The target is the ATP-dependent Clp protease adapter protein ClpS from a Caldilineaceae bacterium.

Target sequence: MVERMDVETFLSVAMNQDDPAAAVTVPGPDIATADPEVVTDRPPADVTAPLYKVLIHNDDVTPLDYVIRILRRIFMLSQELAEHVAETAHNEEVAIVVIRPRPEAEKLVGAARLQSRADGYPLTFSLEPDE

Starting binder sequence: DIRARLRAALEENRREIARLREELARGSEAGREEALRRYRDLIDMREELIDRFPRGGKELKREIRSVQKEYYDLLRDNGLLDEFAPYVERQAAR

Co-folded model of the target and the binder:
């Protein structure tokens, strides 16, 4: 049974890791981008920043309910999706958690790693380009 | 070669478990600190391997995972899990 989960520290870290400068500079949606000078008549290309998969990796230590809590609190997954991702990682060694632009993906992974280490767990995440 | 370095470090950590178990049974303060450090090192080793080889090195990843669990169990069995979070916080502080 998971004995020590510092929910208040967990929530405080997630709330305090907001990086408004990164969100302001290039917040994923580049809806204002258009290419009116292009001679082609196709609609503007998708200018969304390149996306990265956040991967969670299985280990033999971290309790399942802790993994689900991290996925819900930091990655904002529903209970059902968090359970599915955690089970997938257990059965397949690795699972996709979310797909985000790199700055956001790095921020989420950093918060999750930091919280996991503070709780004594070796839970590990990585990034992989989504194509 | 990163994999060769990590494998050598893994084998050293595996070999030290029996000695650390004896030191912790004696109440060695140096043994407690060393057990905490080696557990942290194993976590860092697996993170490095996964970051550098996200799709490769499956055998080494599994071996590190297994030794991580042995150290986790060593800490748990000796009442050191409650000391690991403060240990991590000290290293994160400036």
């Amino acid at each position: 049974m998971v004995e020590r989960m510092d929910v208040e520290t967990f929530l405080s870290v997630a709330m305090n890791q907001d990086d408004p400068a990164a969100a302001v500079t290039v917040p994923g949606p580049d809806i204002a981008t258009a290419d009116p000078e292009v001679v082609t008549d196709r609609p503007p290309a998708d200018v969304t920043a390149p996306l990265y998969k956040v991967l969670i990796h299985n280990d033999d230590v971290t309790p399942l309910d802790y993994v689900i809590r991290i996925l819900r609190r930091i990655f904002m997954l529903s209970q059902e999706l968090a359970e599915h991702v955690a089970e997938t990682a257990h059965n397949e060694e690795v699972a996709i958690v979310v797909i985000r632009p790199r700055p956001e993906a790095e921020k989420l992974v950093g918060a999750a790693r930091l919280q996991s280490r503070a709780d004594g767990y070796p839970l590990t995440f990585s990034l992989e380009p989504d194509e | 070669d990163i994999r060769a370095r990590l494998r050598a470090a893994l084998e050293e950590n595996r070999r030290e478990i029996a000695r650390l178990r004896e030191e912790l049974a004696r109440g060695s303060e140096a043994g407690r600190e060393e057990a905490l450090r080696r557990y942290r090192d194993l976590i860092d080793m697996r993170e490095e391997l996964i970051d550098r080889f996200p799709r490769g090195g499956k055998e080494l990843k599994r071996e590190i995972r297994s030794v991580q669990k042995e150290y986790y169990d060593l800490l748990r069995d000796n009442g050191l899990l409650d000391e690991f979070a403060p240990y991590v916080e000290r290293q994160a502080a400036r």

All structures and binding outcomes here are computed predictions, and none has been measured.

## Ile43Leu and Ala85Val

If Ile43Leu and Ala85Val are made, the binder is predicted to bind worse than the starting design, which remains the reference. Leu43, on helix 2, lies against target Arg117 and Pro122 just as isoleucine does. Position 85, on helix 4, gives up only a marginal contact with target Ala118. The contacts do not explain the decline.

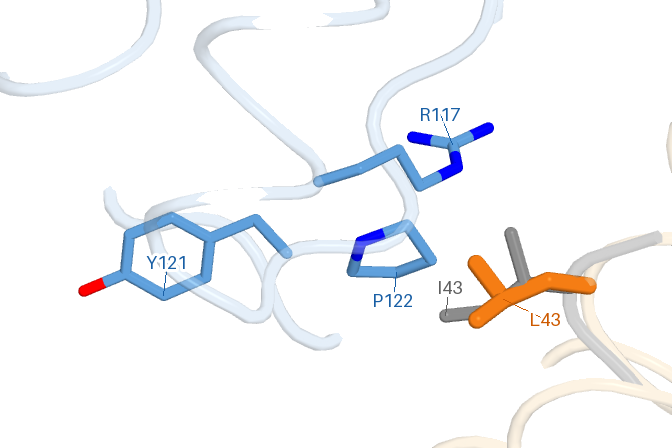
Ile43Leu beside target Arg117, Tyr121 and Pro122, with the old side chain gray, the new one orange and target residues blue. Only one of the repeated predictions is pictured each time, with dashes for its possible hydrogen bonds; the description keeps to bonds found in a majority of the models.

## Tyr72Asn

The short version for Tyr72Asn: likely worse binding. Both side chains reach target Val61 from helix 3, but a small polar amide probably covers valine less well than an aromatic ring. Binder Tyr39 also loses its hydrogen bond to the backbone of target Gly120, and binder Ile43 loses contact with target Arg117.

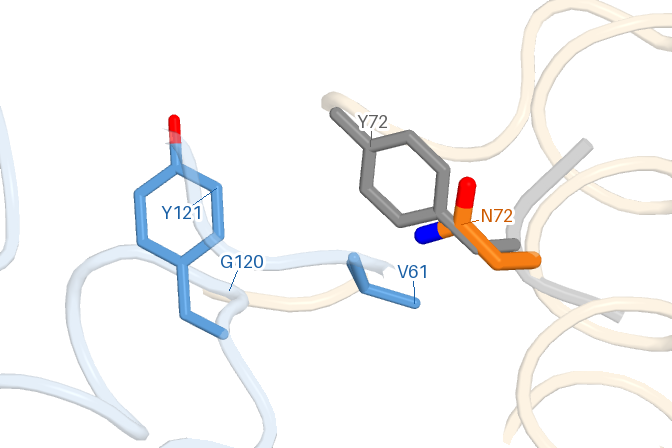
Tyr72Asn with target Val61, Gly120 and Tyr121.

## Ile43Met

With Ile43Met, predicted binding goes up, and this variant becomes the reference. Methionine keeps the contacts with target Arg117 and Pro122, and its flexible, unbranched chain may let helix 2 settle more comfortably. Despite a couple of lost packing contacts, binder Asp44 gains a salt bridge to target Arg117. Binder Arg46 and Glu47 gain hydrogen bonds to the target's Pro122 backbone and Thr124, respectively.

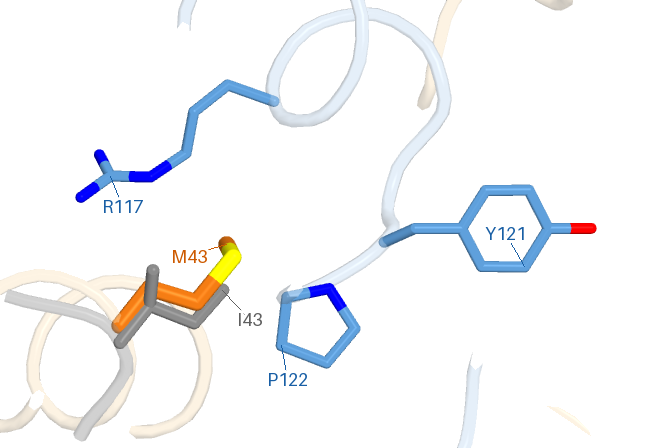
Ile43Met with target Arg117, Tyr121 and Pro122.

## Glu47Trp and Pro86Asn

When introduced into the reference, Glu47Trp and Pro86Asn are predicted to impair binding. Glu47, on helix 2, touches target Arg113, forms a salt bridge with Arg117 and hydrogen-bonds to Thr124. Tryptophan reaches all three and retains a hydrogen bond, but cannot supply the salt bridge. The missing charge is a plausible cause, although replacing Pro86, which has no lasting target contact, could affect helix 4.

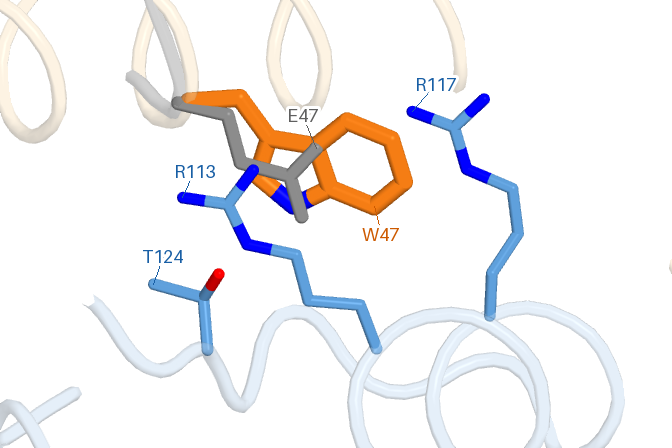
Glu47Trp with target Arg113, Arg117 and Thr124.

## Tyr39Phe and Tyr87Phe

Predicted affinity with Tyr39Phe and Tyr87Phe shows a large decline from the reference. Each substitution removes a hydroxyl. On helix 2, Phe39 cannot hydrogen-bond to the backbone of target Gly120 and only grazes that loop. On helix 4, Phe87 loses tyrosine's contact with target Asp119, as does binder Phe84. Either substitution could be responsible.

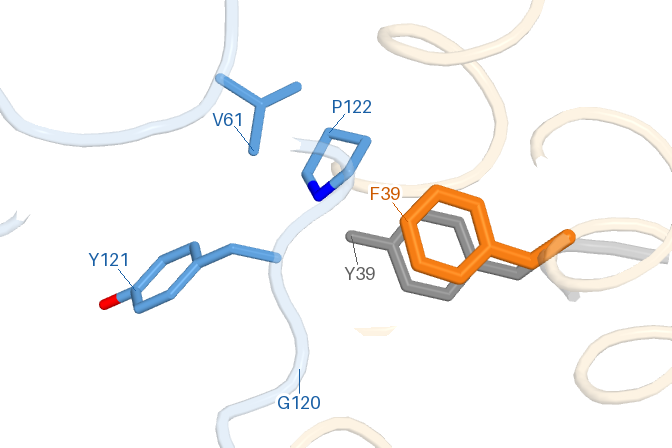
Tyr39Phe with target Val61, Gly120, Tyr121 and Pro122.

## Arg14Met

Given Arg14Met, the variant is expected to bind about as well as the reference, and the substitution is not carried forward. Neither side chain engages the target consistently from helix 1. Some helix 2 contacts rearrange around target Arg113 and Thr124, with little apparent net effect.

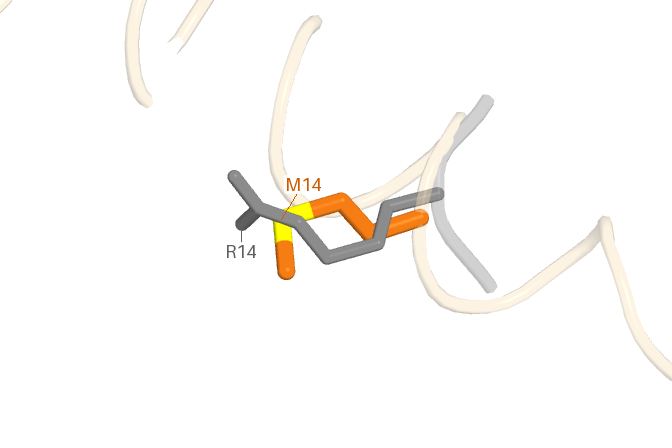
Arg14Met, with no target residue close enough to be drawn.

## Glu47Gln and Arg65Phe

If Glu47Gln and Arg65Phe are made, the model predicts far worse binding. Gln47 still touches target Arg113 but loses the salt bridge to Arg117 and the hydrogen bond to Thr124. On helix 3, Phe65 stays against target Asp59 but lacks arginine's salt bridge to Glu93. The pairing of binder Asp51 with target Arg113 also disappears. Losing several charge pairs together probably contributes.

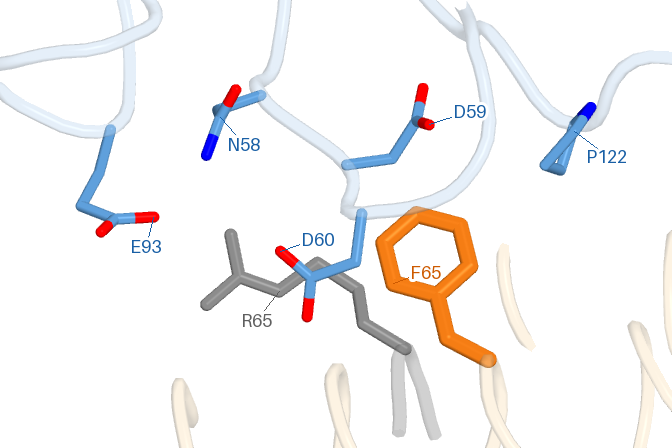
Arg65Phe with target Asn58, Asp59, Asp60, Glu93 and Pro122.

## Arg46Phe and Arg65Asn

The short version for Arg46Phe and Arg65Asn: likely better binding. Both join Met43 in the new reference. Arg46 hydrogen-bonds to the backbone of target Asn58 and Pro122, whereas Phe46 rests its ring against target His57 and Thr124. Asn65 gives up the salt bridge to target Glu93, keeps the Asp59 contact and takes over hydrogen bonding to the Asn58 backbone. Binder Arg62 now lies against target Glu93.

The substitutions may complement each other, one adding nonpolar packing while the other satisfies the backbone group left free. Neither is tested alone.

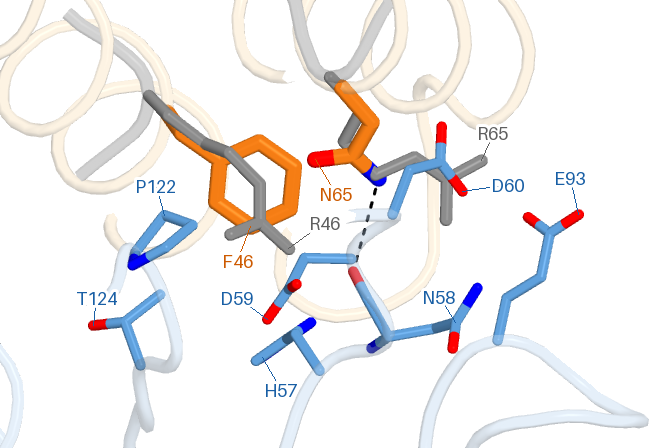
Arg46Phe and Arg65Asn with target His57, Asn58, Asp59, Asp60, Glu93, Pro122 and Thr124.

## Ile50Leu and Lys69Val

With Ile50Leu and Lys69Val, predicted binding drops sharply. Ile50, on helix 2, touches target His57 and Ser126, while leucine touches His57 and Thr124. Val69, on helix 3, still meets target Asp60 and Val61, but offers the aspartate no positive charge. The binder repositions, separating its Phe46 from target His57 and its Met43 from target Tyr121. Altered shape, lost charge or both may be the cause.

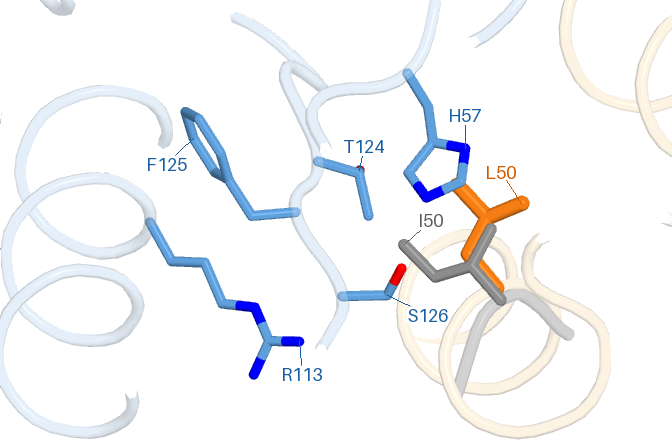
Ile50Leu with target His57, Arg113, Thr124, Phe125 and Ser126.

## Tyr39Phe

Introduced alone, Tyr39Phe is predicted to impair binding severely. The hydrogen bond to the backbone of target Gly120 disappears and the binder moves, with its Glu47 losing a salt bridge to target Arg113. Since only a hydroxyl is removed, that group appears to help hold the binder in place.

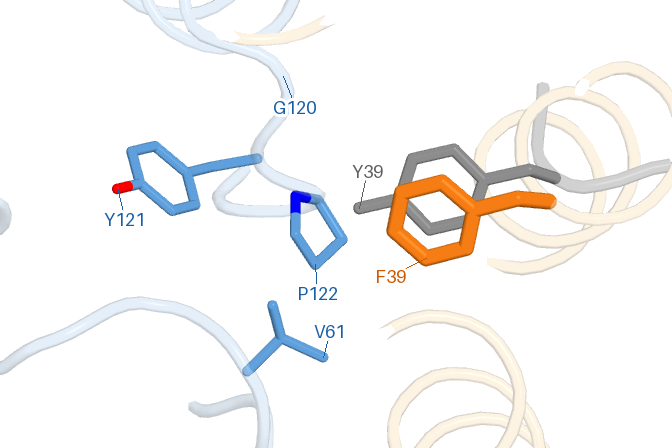
Tyr39Phe with target Val61, Gly120, Tyr121 and Pro122.

## Arg55Glu and Lys58Asn

Predicted affinity with Arg55Glu and Lys58Asn falls far below that of the reference. Arg55, in the loop after helix 2, forms a salt bridge with target Glu128 despite lying near target Lys53. Glutamate turns that pairing into a meeting of negative charges, and the binder sits differently. Repulsion is the likelier explanation, since binder Lys58 only brushes target Glu92 and Glu93, but its replacement removes both that contact and another positive charge.

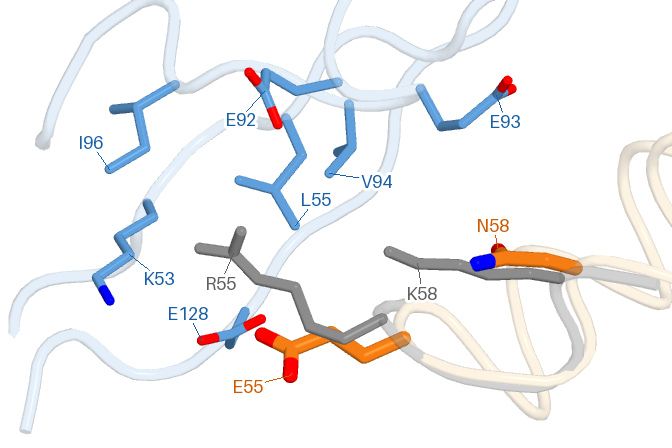
Arg55Glu and Lys58Asn with target Lys53, Leu55, Glu92, Glu93, Val94, Ile96 and Glu128.

## Ile50Gln

Given Ile50Gln, the variant is expected to fall far short of the reference in binding. Glutamine adds a hydrogen bond to target His57 but loses the Ser126 contact. As the binder shifts, its Phe46 leaves target His57 and its Glu47 stops hydrogen-bonding to target Thr124. Leucine accompanies the same losses, suggesting that isoleucine's shape matters along with its nonpolar character.

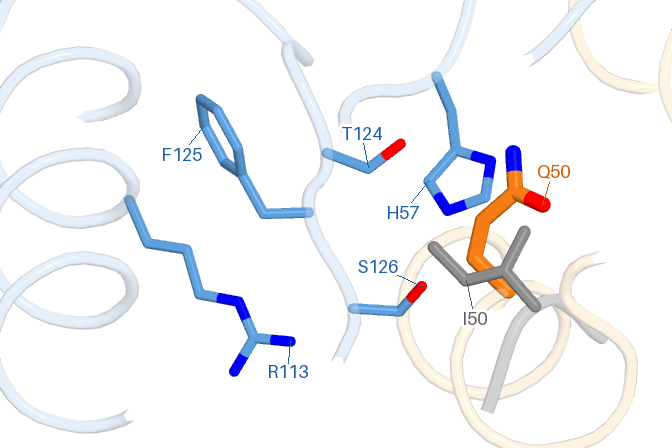
Ile50Gln with target His57, Arg113, Thr124, Phe125 and Ser126.

## Met43Tyr and Arg62Asn

If Met43Tyr and Arg62Asn are made, the binder is predicted to bind far worse. The model cannot place it reliably, so the new contacts are unknown. A rigid ring may be too bulky where Met43 fits against target Arg117, Tyr121 and Pro122. On helix 3, asparagine also cannot reproduce Arg62's salt bridge to target Glu93.

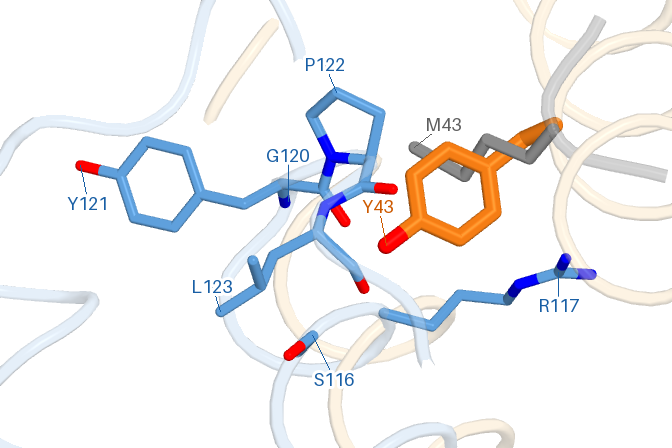
Met43Tyr laid onto the reference pose, with target Ser116, Arg117, Gly120, Tyr121, Pro122 and Leu123.

## Tyr39Thr and Ile50Leu

The short version for Tyr39Thr and Ile50Leu: likely worse binding. Threonine has a hydroxyl but seems too short to reach target Gly120, and Leu50 again trades target Ser126 for Thr124. In the altered arrangement, binder Phe46 loses target His57 and Thr124, while binder Ile2 and Leu6 meet the target's N-terminal region, at Val13 and, for Leu6, also Phe10. These contacts might explain why the decline is smaller than with Tyr39Phe.

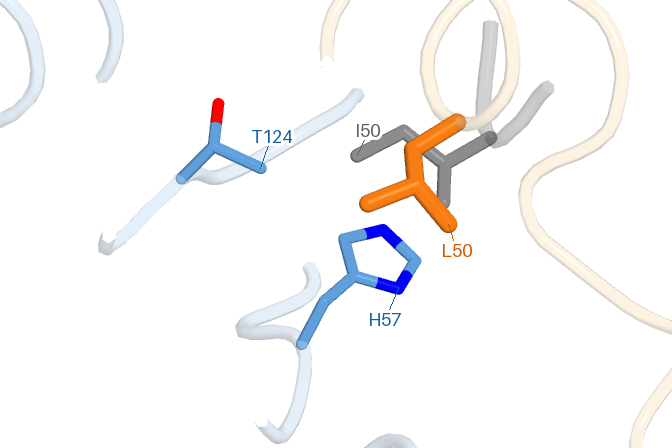
Ile50Leu with target His57 and Thr124, showing the reference binder laid onto the new pose.

## Met43Ala

With Met43Ala, predicted binding goes down steeply. Alanine keeps the contact with target Pro122 but no longer reaches Arg117 or Tyr121. Binder Asp44 loses its salt bridge to target Arg117, and binder Glu47 its hydrogen bond to target Thr124. Filling this space appears to support the neighboring polar contacts.

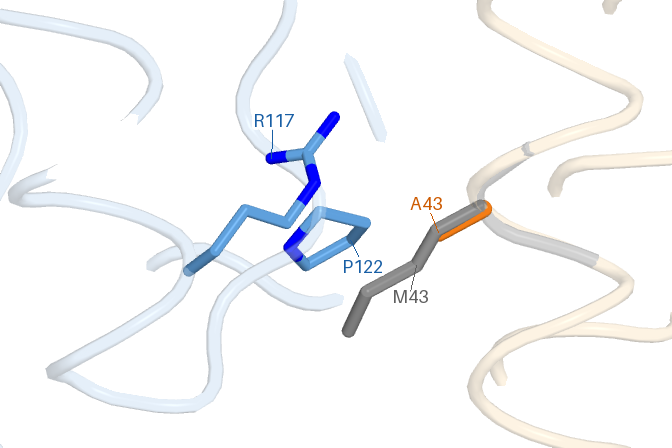
Met43Ala with target Arg117 and Pro122, showing the reference binder laid onto the new pose.

## Pro54Lys and Asn65Ala

Together, Pro54Lys and Asn65Ala are predicted to impair binding greatly. Pro54, in the loop after helix 2, lightly contacts the target's strands around Leu55, His57 and Ser126. In the variant the binder is displaced, and Lys54 meets target Ala22 instead. Ala65 lacks the hydrogen bond to the backbone of target Asn58 and lies against Tyr121 and Pro122. A looser loop, the missing bond or both could be responsible.

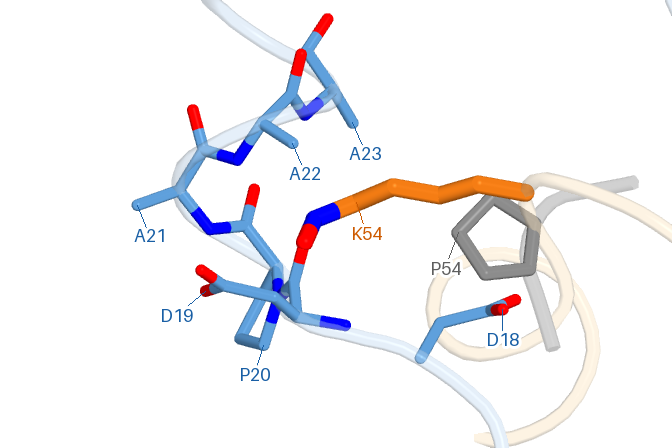
Pro54Lys with target Asp18 through Ala23, showing the reference binder laid onto the new pose.

## The resulting design

The best design carries Ile43Met, Arg46Phe and Arg65Asn. It has a confidently modelled interface and is predicted to bind far better than the starting design.

Final sequence: DIRARLRAALEENRREIARLREELARGSEAGREEALRRYRDLMDMFEELIDRFPRGGKELKREINSVQKEYYDLLRDNGLLDEFAPYVERQAAR

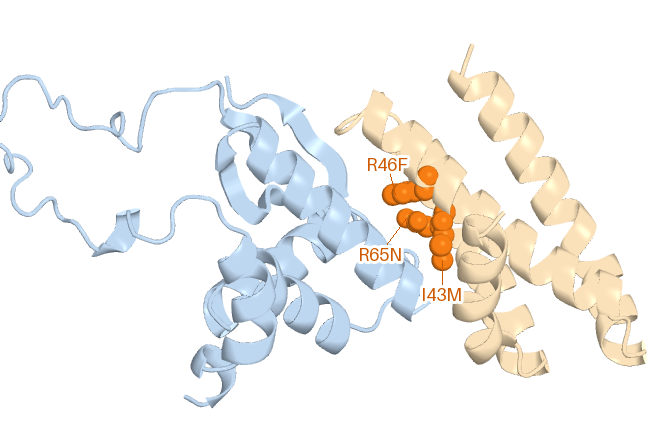
The final complex, with the target pale blue, the binder pale orange and side chains that differ from the start as orange spheres.

## What the target wants

The predictions favor an interface built around binder helix 2. Position 39 needs tyrosine's hydroxyl and reach to bond with the backbone of target Gly120. Position 43 does best with a long, flexible, nonpolar methionine against target Arg117, Tyr121 and Pro122, and position 50 with isoleucine against target His57 and Ser126. Phe46, covering target His57 and Thr124, is favored together with Asn65, which bonds to the target's Asn58 backbone. On helix 3, tyrosine at 72 suits target Val61 better than asparagine.

Around these, the models pair opposite charges: binder Asp44, Glu47 and Asp51 with target Arg113 and Arg117, binder Arg55 with target Glu128, and binder Arg62 with target Glu93. Support for the individual pairs is less direct, because they are changed only in combined substitutions or not at all.

The predictions argue against removing the hydroxyl at binder position 39, shrinking 43 or 72, and putting glutamine at 50. Combined substitutions also caution against a bulky ring at 43, a neutral residue at 47, leucine at 50, an acid at 55, and replacing Pro54 or Asn65.